# Mutating an antibody Fv against the phosphocarrier protein HPr

The target is HPr from Bacillota, a small phosphoryl-group carrier in bacterial sugar uptake. Its binding site is mostly helical, with a little help from loops.

Target sequence: MQKLTYKVKKMVGIHARPASALAQFARMYQSDIKLYCQNRCANAKRMVEIMELSIHKDEEILFEICGEDECRVVKALQQYCHSYL

Starting antibody Fv, heavy and light variable domains: VH: EVQLVESGGGLVQPGGSLRLSCAASGFTSKFEVFHWVRQAPGKGLEWVGWIKLLDGNTNYADSVKGRFTISADTSKNTAYLQMNSLRAEDTAVYYCARPLFDPEEGIIDLGAFGYWGQGTLVTVSS VL: DIQMTQSPSSLSASVGDRVTITCRASQDTDVPVAWYQQKPGKAPKLLIYSTDSLQSGVPSRFSGSGSGTDFTLTISSLQPEDFATYYCQQEYNGRFTFGQGTKVEIK

Predicted structure:
Amino acid sequence: MQKLTYKVKKMVGIHARPASALAQFARMYQSDIKLYCQNRCANAKRMVEIMELSIHKDEEILFEICGEDECRVVKALQQYCHSYL
Amino acid sequence: EVQLVESGGGLVQPGGSLRLSCAASGFTSKFEVFHWVRQAPGKGLEWVGWIKLLDGNTNYADSVKGRFTISADTSKNTAYLQMNSLRAEDTAVYYCARPLFDPEEGIIDLGAFGYWGQGTLVTVSS
Amino acid sequence: DIQMTQSPSSLSASVGDRVTITCRASQDTDVPVAWYQQKPGKAPKLLIYSTDSLQSGVPSRFSGSGSGTDFTLTISSLQPEDFATYYCQQEYNGRFTFGQGTKVEIK
Repeated sequence: MQKLTYKVKKMVGIHARPASALAQFARMYQSDIKLYCQNRCANAKRMVEIMELSIHKDEEILFEICGEDECRVVKALQQYCHSYL
Repeated sequence: EVQLVESGGGLVQPGGSLRLSCAASGFTSKFEVFHWVRQAPGKGLEWVGWIKLLDGNTNYADSVKGRFTISADTSKNTAYLQMNSLRAEDTAVYYCARPLFDPEEGIIDLGAFGYWGQGTLVTVSS
Repeated sequence: DIQMTQSPSSLSASVGDRVTITCRASQDTDVPVAWYQQKPGKAPKLLIYSTDSLQSGVPSRFSGSGSGTDFTLTISSLQPEDFATYYCQQEYNGRFTFGQGTKVEIK
């Protein structure tokens, strides 16, 4: 299992479009990816679940990544968060 | 302006090999995904596979897995489709495509093909 | 993989008609659908992304809707240049599936 924490900086919140983009990015990997905000959990591959977390700018999020490609996923998500979140 | 240009199509015998190229211009991002999509004569669209520029990760349709290999040269913004052990059913126009990407409008849709080349014809025949 | 089944396979309509094409996914994935137009001898063109968002440069007579497993492309007033084949498409788990296509012919 790999973990990644990140503080959201580049947008007011993770609403429909950012949630869809993140979910699509996550679905291109085999690992299971869970996303946490304030102890609530979402499947990061599902746009609707991400939106239900109601993530805002300056909130800390946590990804938990489990699978055969988990090391690749954590590196990719680090770059994704830095570029878009 | 984004532009995709395929090349390398032609006539090849069954069991043969062919390498296609897709050159992209107009913008680049390390998060880009190059797709190959094919269309047999008179048939619908069939996704073939993709490569992620970020880490070289690939995925393939079951119909081509083990026979086709997608690679990329990021310095040339070019993707390649190496086709081996070609069969008659591989006869198609091969398109390269890229996801819808307009970061100025806040649009990144990896699930939709926003940009397409004009295609290159591959004919597998004796 | 998700199978995408379009209906009808073909249709004929007059200029000005309202045309509706449906697409059914084999399972509910919570994933949006894209729609493409393809004219003979040409590459496909994206019309609708994210189920209901109109791509830049696409006329407003095109619209998309749907949820779950059932999705619809609507042309509110068919024009002569809309003679084409239309495809729906969905991504799931990093794999991509097109519907079999719907050919729209102008009477």

Binder residues carry the prefix H: or L:, and target residues have none. Numbering is sequential along each chain and follows no antibody scheme. All structures and binding changes here are computed, not measured.

At the start, the heavy chain covers a largely hydrophobic surface including Phe25, Met28, Tyr29, Tyr80 and Tyr84, while the light chain faces Arg27 and Arg46. Each round mutates the best design so far, called the reference, and is compared with it.

## Round 1: H:K52E

The predicted verdict on H:K52E is much weaker binding. In the reference, H:Lys52 of CDR-H2 lies against Tyr29. The mutant yields no reliable pose, so its contacts cannot be read. Plausibly, lysine's long hydrocarbon stem suits an aromatic neighbor better than a shorter side chain ending in a carboxylate. Lysine stays.

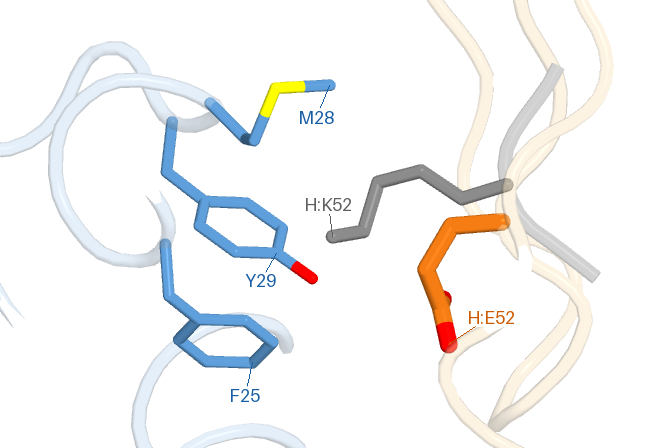
H:K52E near Phe25, Met28 and Tyr29, with the old side chain gray, the new one orange and target residues blue. These views use one predicted model apiece and draw its polar contacts as dashes; the description keeps to bonds found in a majority of the models.

## Round 2: L:N93V

The sequence containing L:N93V is predicted to bind far more loosely. This CDR-L3 position only grazes Arg27 with either side chain, and L:Ser53 even gains a hydrogen bond to Arg17. The contacts do not explain the loss. The mutation is dropped.

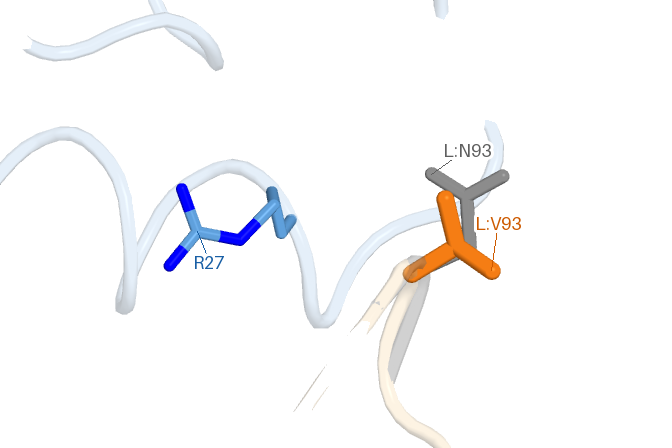
L:N93V beside Arg27.

## Round 3: L:V31Q

In terms of predicted binding, L:V31Q is a step backward. L:Val31 in CDR-L1 rests against Arg27; glutamine keeps that contact and adds a hydrogen bond. An amide must give up water to make such a bond, which may cost more than it returns. Valine stays.

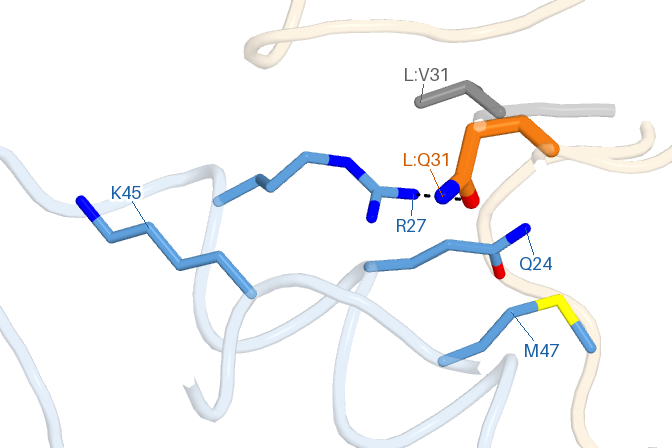
L:V31Q among Gln24, Arg27, Lys45 and Met47.

## Round 4: H:D55V + L:G94E

For H:D55V + L:G94E, the computed verdict is a large loss. Beforehand, H:Asp55 in CDR-H2 hydrogen-bonds to Tyr29 and touches Arg72, while L:Gly94 in CDR-L3 makes a backbone-to-backbone hydrogen bond with Arg27. The mutant cannot be placed with confidence. Valine removes a hydrogen-bond acceptor, and glutamate may crowd a close backbone approach. Either could be responsible, and both are discarded.

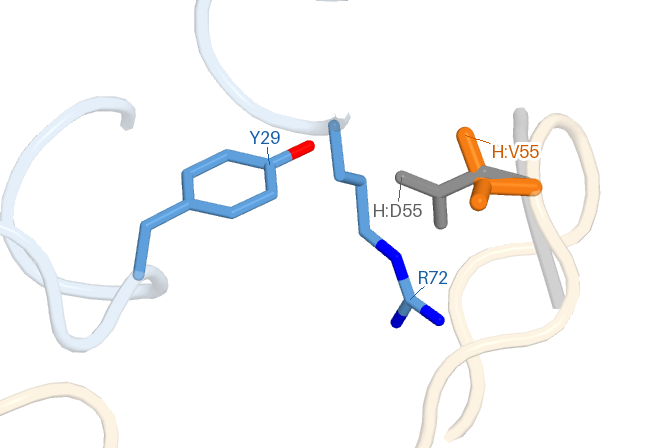
H:D55V near Tyr29 and Arg72, with the variant laid onto the reference pose.

## Round 5: H:D102G + H:G111D

The sequence containing H:D102G + H:G111D is predicted to bind much more tightly. Both positions lie in CDR-H3. Position H:102 has no lasting target contact before or after. H:Gly111 merely brushes Gln24, whereas H:Asp111 sits against it and forms a salt bridge with Arg27. H:Ile107 also gains contact with Tyr84.

Pairing a carboxylate with arginine is an attractive explanation, but this round cannot separate it from a change in loop shape due to the new glycine. The double mutant becomes the reference.

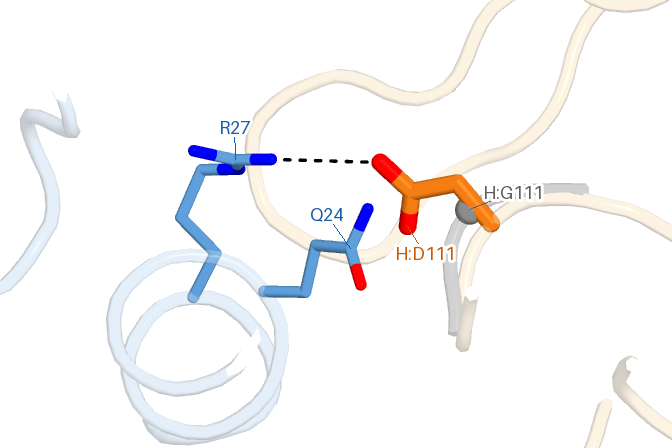
H:G111D beside Gln24 and Arg27.

## Round 6: H:V33I + H:D55Y

In predicted binding, H:V33I + H:D55Y falls far behind the reference. H:Val33 in CDR-H1 normally contacts Met28, and H:Asp55 engages Tyr29 and Arg72. No dependable pose emerges for the mutant. Both replacements add bulk, and tyrosine removes a negative charge beside an arginine. As in round 4, replacing H:Asp55 accompanies a large loss, but a second mutation clouds the cause. Neither is kept.

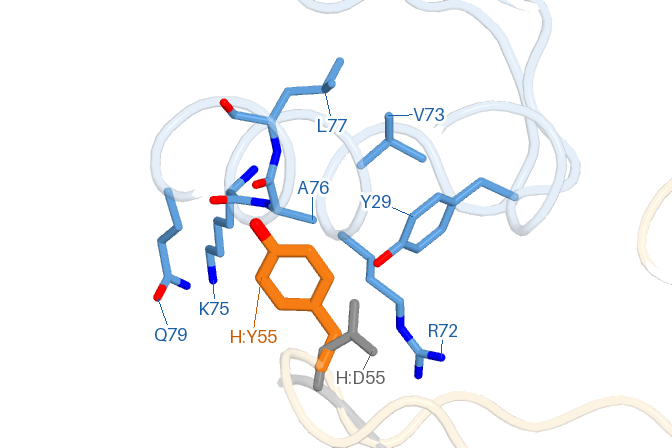
H:D55Y laid onto the reference pose, near Tyr29, Arg72, Ala76 and Gln79.

## Round 7: H:K30I

The computed verdict on H:K30I is essentially no change. H:Lys30 in CDR-H1 hydrogen-bonds to Gln79, which isoleucine only skims. The bond therefore seems to be worth little, perhaps because water can satisfy both partners. The reference stands.

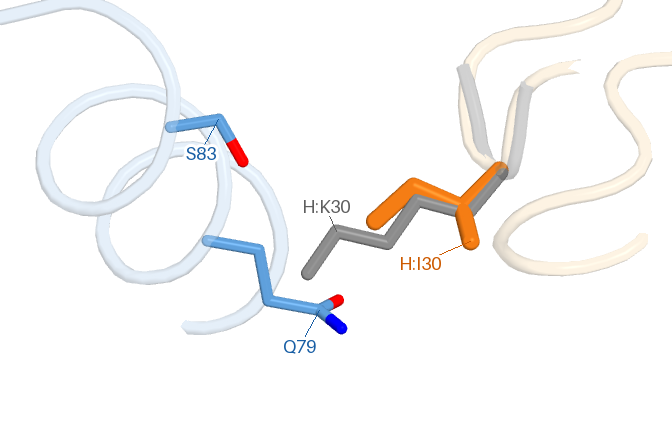
H:K30I near Gln79 and Ser83.

## Round 8: H:K30E + L:V31N

The sequence containing H:K30E + L:V31N is expected to bind far more loosely. H:Glu30 hydrogen-bonds to Ser83 in place of lysine's bond to Gln79. L:Asn31 exchanges valine's nonpolar contact with Arg27 for a hydrogen bond. This echoes the amide of round 3, although the charge reversal at H:30 may also contribute. Both are dropped.

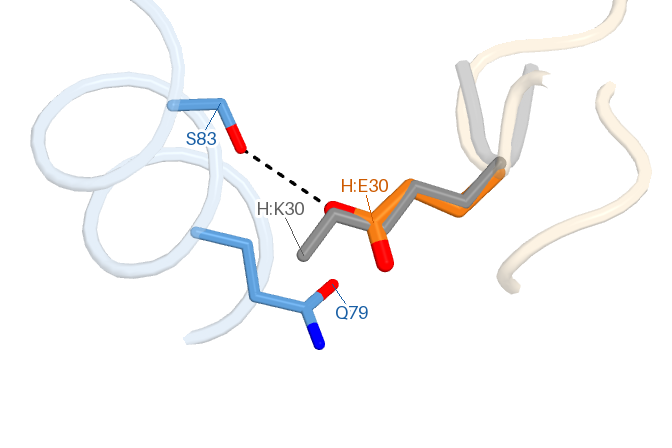
H:K30E near Gln79 and Ser83.

## Round 9: H:G56D

In terms of predicted binding, H:G56D improves on the reference. Neither glycine nor aspartate holds a contact with the target at this CDR-H2 position, so the contacts offer no explanation. Aspartate might steady the loop or complement the positive charge of Arg72 from a distance. It is carried forward.

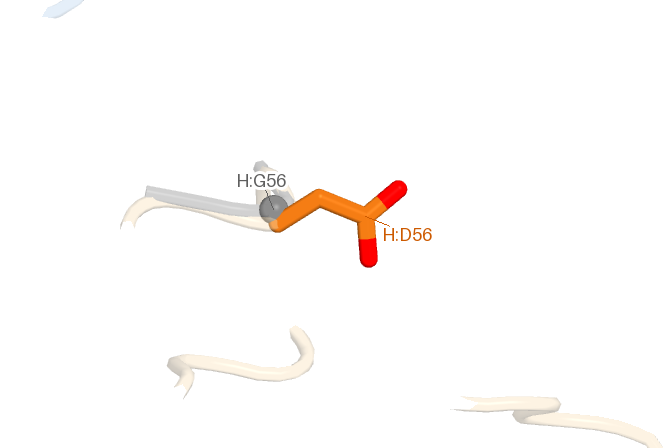
H:G56D, with no target residue close enough to draw.

## Round 10: L:G94A

For L:G94A, the prediction is sharply worsened binding. Alanine gains contact with Met28 but loses glycine's backbone hydrogen bond to Arg27. Glycine permits close approaches and backbone angles that even a methyl group can obstruct. That reading also fits the glutamate in round 4, and here the position is tested alone. Glycine stays.

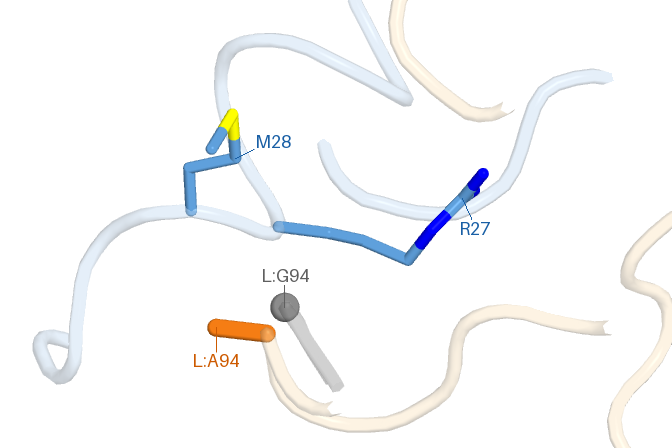
L:G94A beside Arg27 and Met28.

## Round 11: H:K30T + L:D30W

The sequence containing H:K30T + L:D30W is predicted to bind much more loosely. H:Thr30 gives up the hydrogen bond to Gln79. In CDR-L1, the salt bridge from L:Asp30 to Arg46 gives way to a glancing tryptophan contact, and elsewhere H:Leu54 loses touch with Ala76. Since H:30 tolerated isoleucine, suspicion falls on the bulky tryptophan, though the pair cannot prove it. Neither is kept.

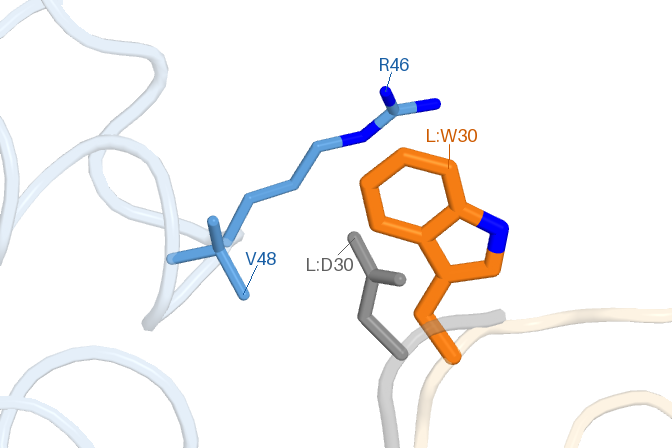
L:D30W near Arg46 and Val48.

## Round 12: L:S53N

In terms of computed binding, L:S53N is neither a gain nor a loss. This CDR-L2 position makes no persistent target contact with either residue, so swapping small polar side chains probably changes little. Serine stays.

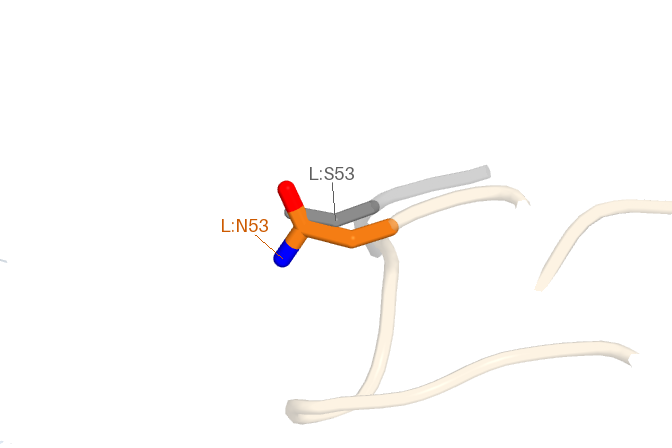
L:S53N, with no target residue within drawing range.

## Round 13: H:D111I

The predicted verdict on H:D111I is a steep decline. Isoleucine still lies against Gln24, but the salt bridge to Arg27 is gone. This single mutation suggests that filling the space is not enough and that the carboxylate matters. It supports the salt-bridge reading of round 5 without showing what H:D102G contributes. Aspartate stays.

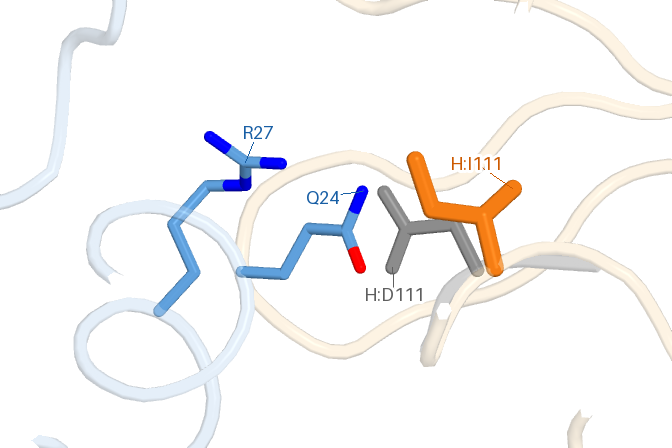
H:D111I beside Gln24 and Arg27.

## Round 14: H:K52L + H:E104D

The sequence containing H:K52L + H:E104D is predicted to bind more tightly. In the current reference, H:Lys52 contacts Met28 and Tyr29 and hydrogen-bonds to the tyrosine. Leucine keeps the packing without that bond, and H:Asn57 loses its hydrogen bond to Arg72. Position H:104 in CDR-H3 makes no regular target contact in either form.

Leucine may suit this nonpolar patch because it buries no charge, which would also fit the glutamate result in round 1. Neither mutation is tested alone, so the credit stays with the pair. It becomes the reference.

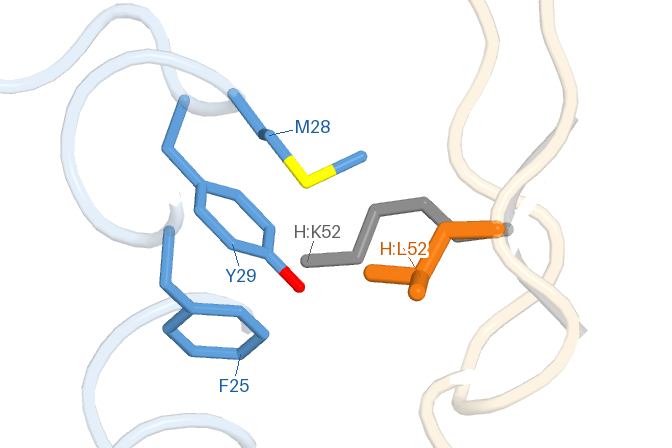
H:K52L near Phe25, Met28 and Tyr29.

## Round 15: H:L54F + L:N93V

In predicted binding, H:L54F + L:N93V is about level with the reference. H:Leu54 in CDR-H2 contacts Phe25, Ala76 and Gln79; phenylalanine trades Phe25 for Lys75. H:Leu52 picks up Phe25, and H:Asn57 regains its hydrogen bond to Arg72 while H:Asp55 loses a backbone bond to that residue. L:93 still only grazes Arg27.

L:N93V was costly in round 2, so either phenylalanine offsets it or its effect depends on the surrounding sequence. Neither is adopted.

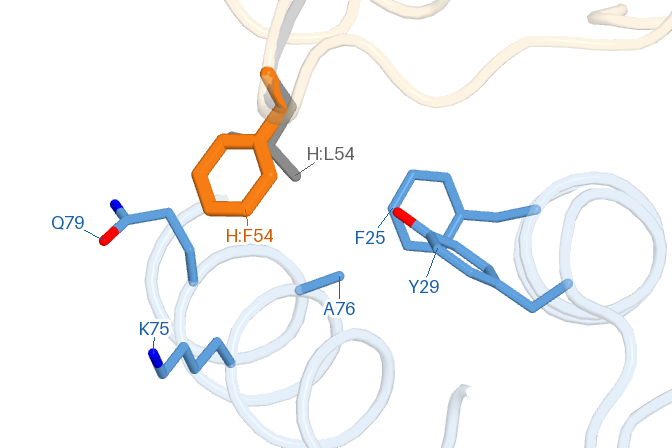
H:L54F among Phe25, Tyr29, Lys75, Ala76 and Gln79.

## Round 16: H:K30T

The computed verdict on H:K30T is steady binding. Threonine loses the hydrogen bond to Gln79 and holds no other target contact. This agrees with round 7 and points further toward L:D30W as the trouble in round 11, although the reference has since changed. Lysine is retained.

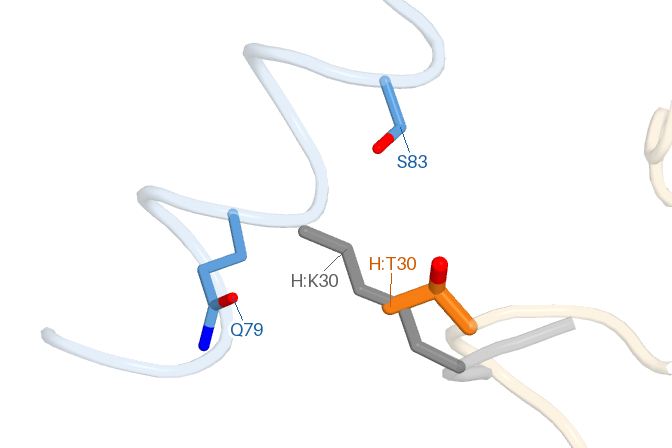
H:K30T near Gln79 and Ser83.

## Round 17: L:V31Y

The sequence containing L:V31Y is predicted to bind about as tightly as the reference. Valine by now only brushes Arg27, whereas tyrosine lies against it. L:Thr29 gains a backbone hydrogen bond to Arg46, but L:Asp30 loses its salt bridge there. These changes may cancel, and they suggest that the bridge is replaceable. Valine stays.

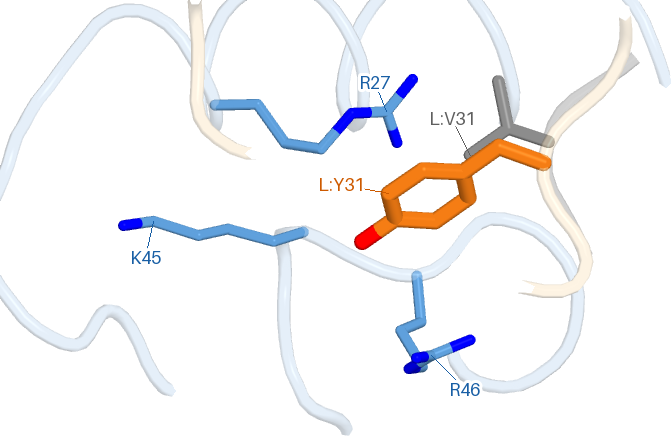
L:V31Y near Arg27, Lys45 and Arg46.

## The best design

The best design is the reference from round 14, predicted to bind far better than the start, with a confidently modelled interface. It carries H:K52L + H:G56D + H:D102G + H:E104D + H:G111D and an unchanged light chain.

Final sequence: VH: EVQLVESGGGLVQPGGSLRLSCAASGFTSKFEVFHWVRQAPGKGLEWVGWILLLDDNTNYADSVKGRFTISADTSKNTAYLQMNSLRAEDTAVYYCARPLFGPDEGIIDLDAFGYWGQGTLVTVSS VL: DIQMTQSPSSLSASVGDRVTITCRASQDTDVPVAWYQQKPGKAPKLLIYSTDSLQSGVPSRFSGSGSGTDFTLTISSLQPEDFATYYCQQEYNGRFTFGQGTKVEIK

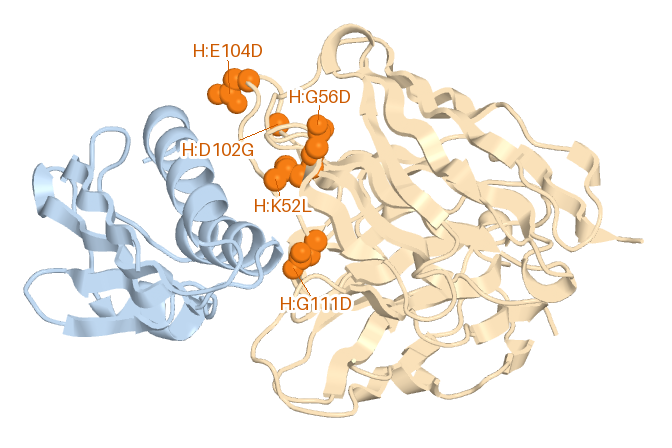
The final complex, with the target pale blue, the binder pale orange and side chains that differ from the start as orange spheres.

## What the predictions favor against HPr

Around Arg27, the predictions favor acidic side chains and a close backbone approach. H:Asp111 and L:Glu91 form salt bridges with it, and L:Gly94 bonds to its backbone. Keep the aspartate at H:111 and avoid adding a side chain at L:94. At L:31, valine or tyrosine fares better than the amides tried.

Over Phe25, Met28, Tyr29, Tyr80 and Tyr84, the modelled interface uses nonpolar residues: H:Phe31, H:Val33, H:Trp50, H:Leu52, H:Leu54, H:Ile107 and H:Leu110. Most were never varied alone, so their importance is inferred from contacts. Avoid glutamate at H:52. Nearby, Gln24 hydrogen-bonds to H:Asp109 and the backbone of H:Leu110.

Near Arg72, the predictions favor aspartate at H:56, despite its lack of direct contact. H:Asp55, which engages Tyr29 and forms a salt bridge with Arg72, is probably worth keeping, though it was only replaced alongside other mutations. By Arg46, keep L:Asp30 in preference to tryptophan, and treat valine at L:93 with caution.

H:30 tolerates isoleucine or threonine, and L:53 tolerates asparagine. Overall, the predictions favor nonpolar cover for the hydrophobic surface and well-placed carboxylates for the arginines, while an extra hydrogen bond alone is no promise of a gain.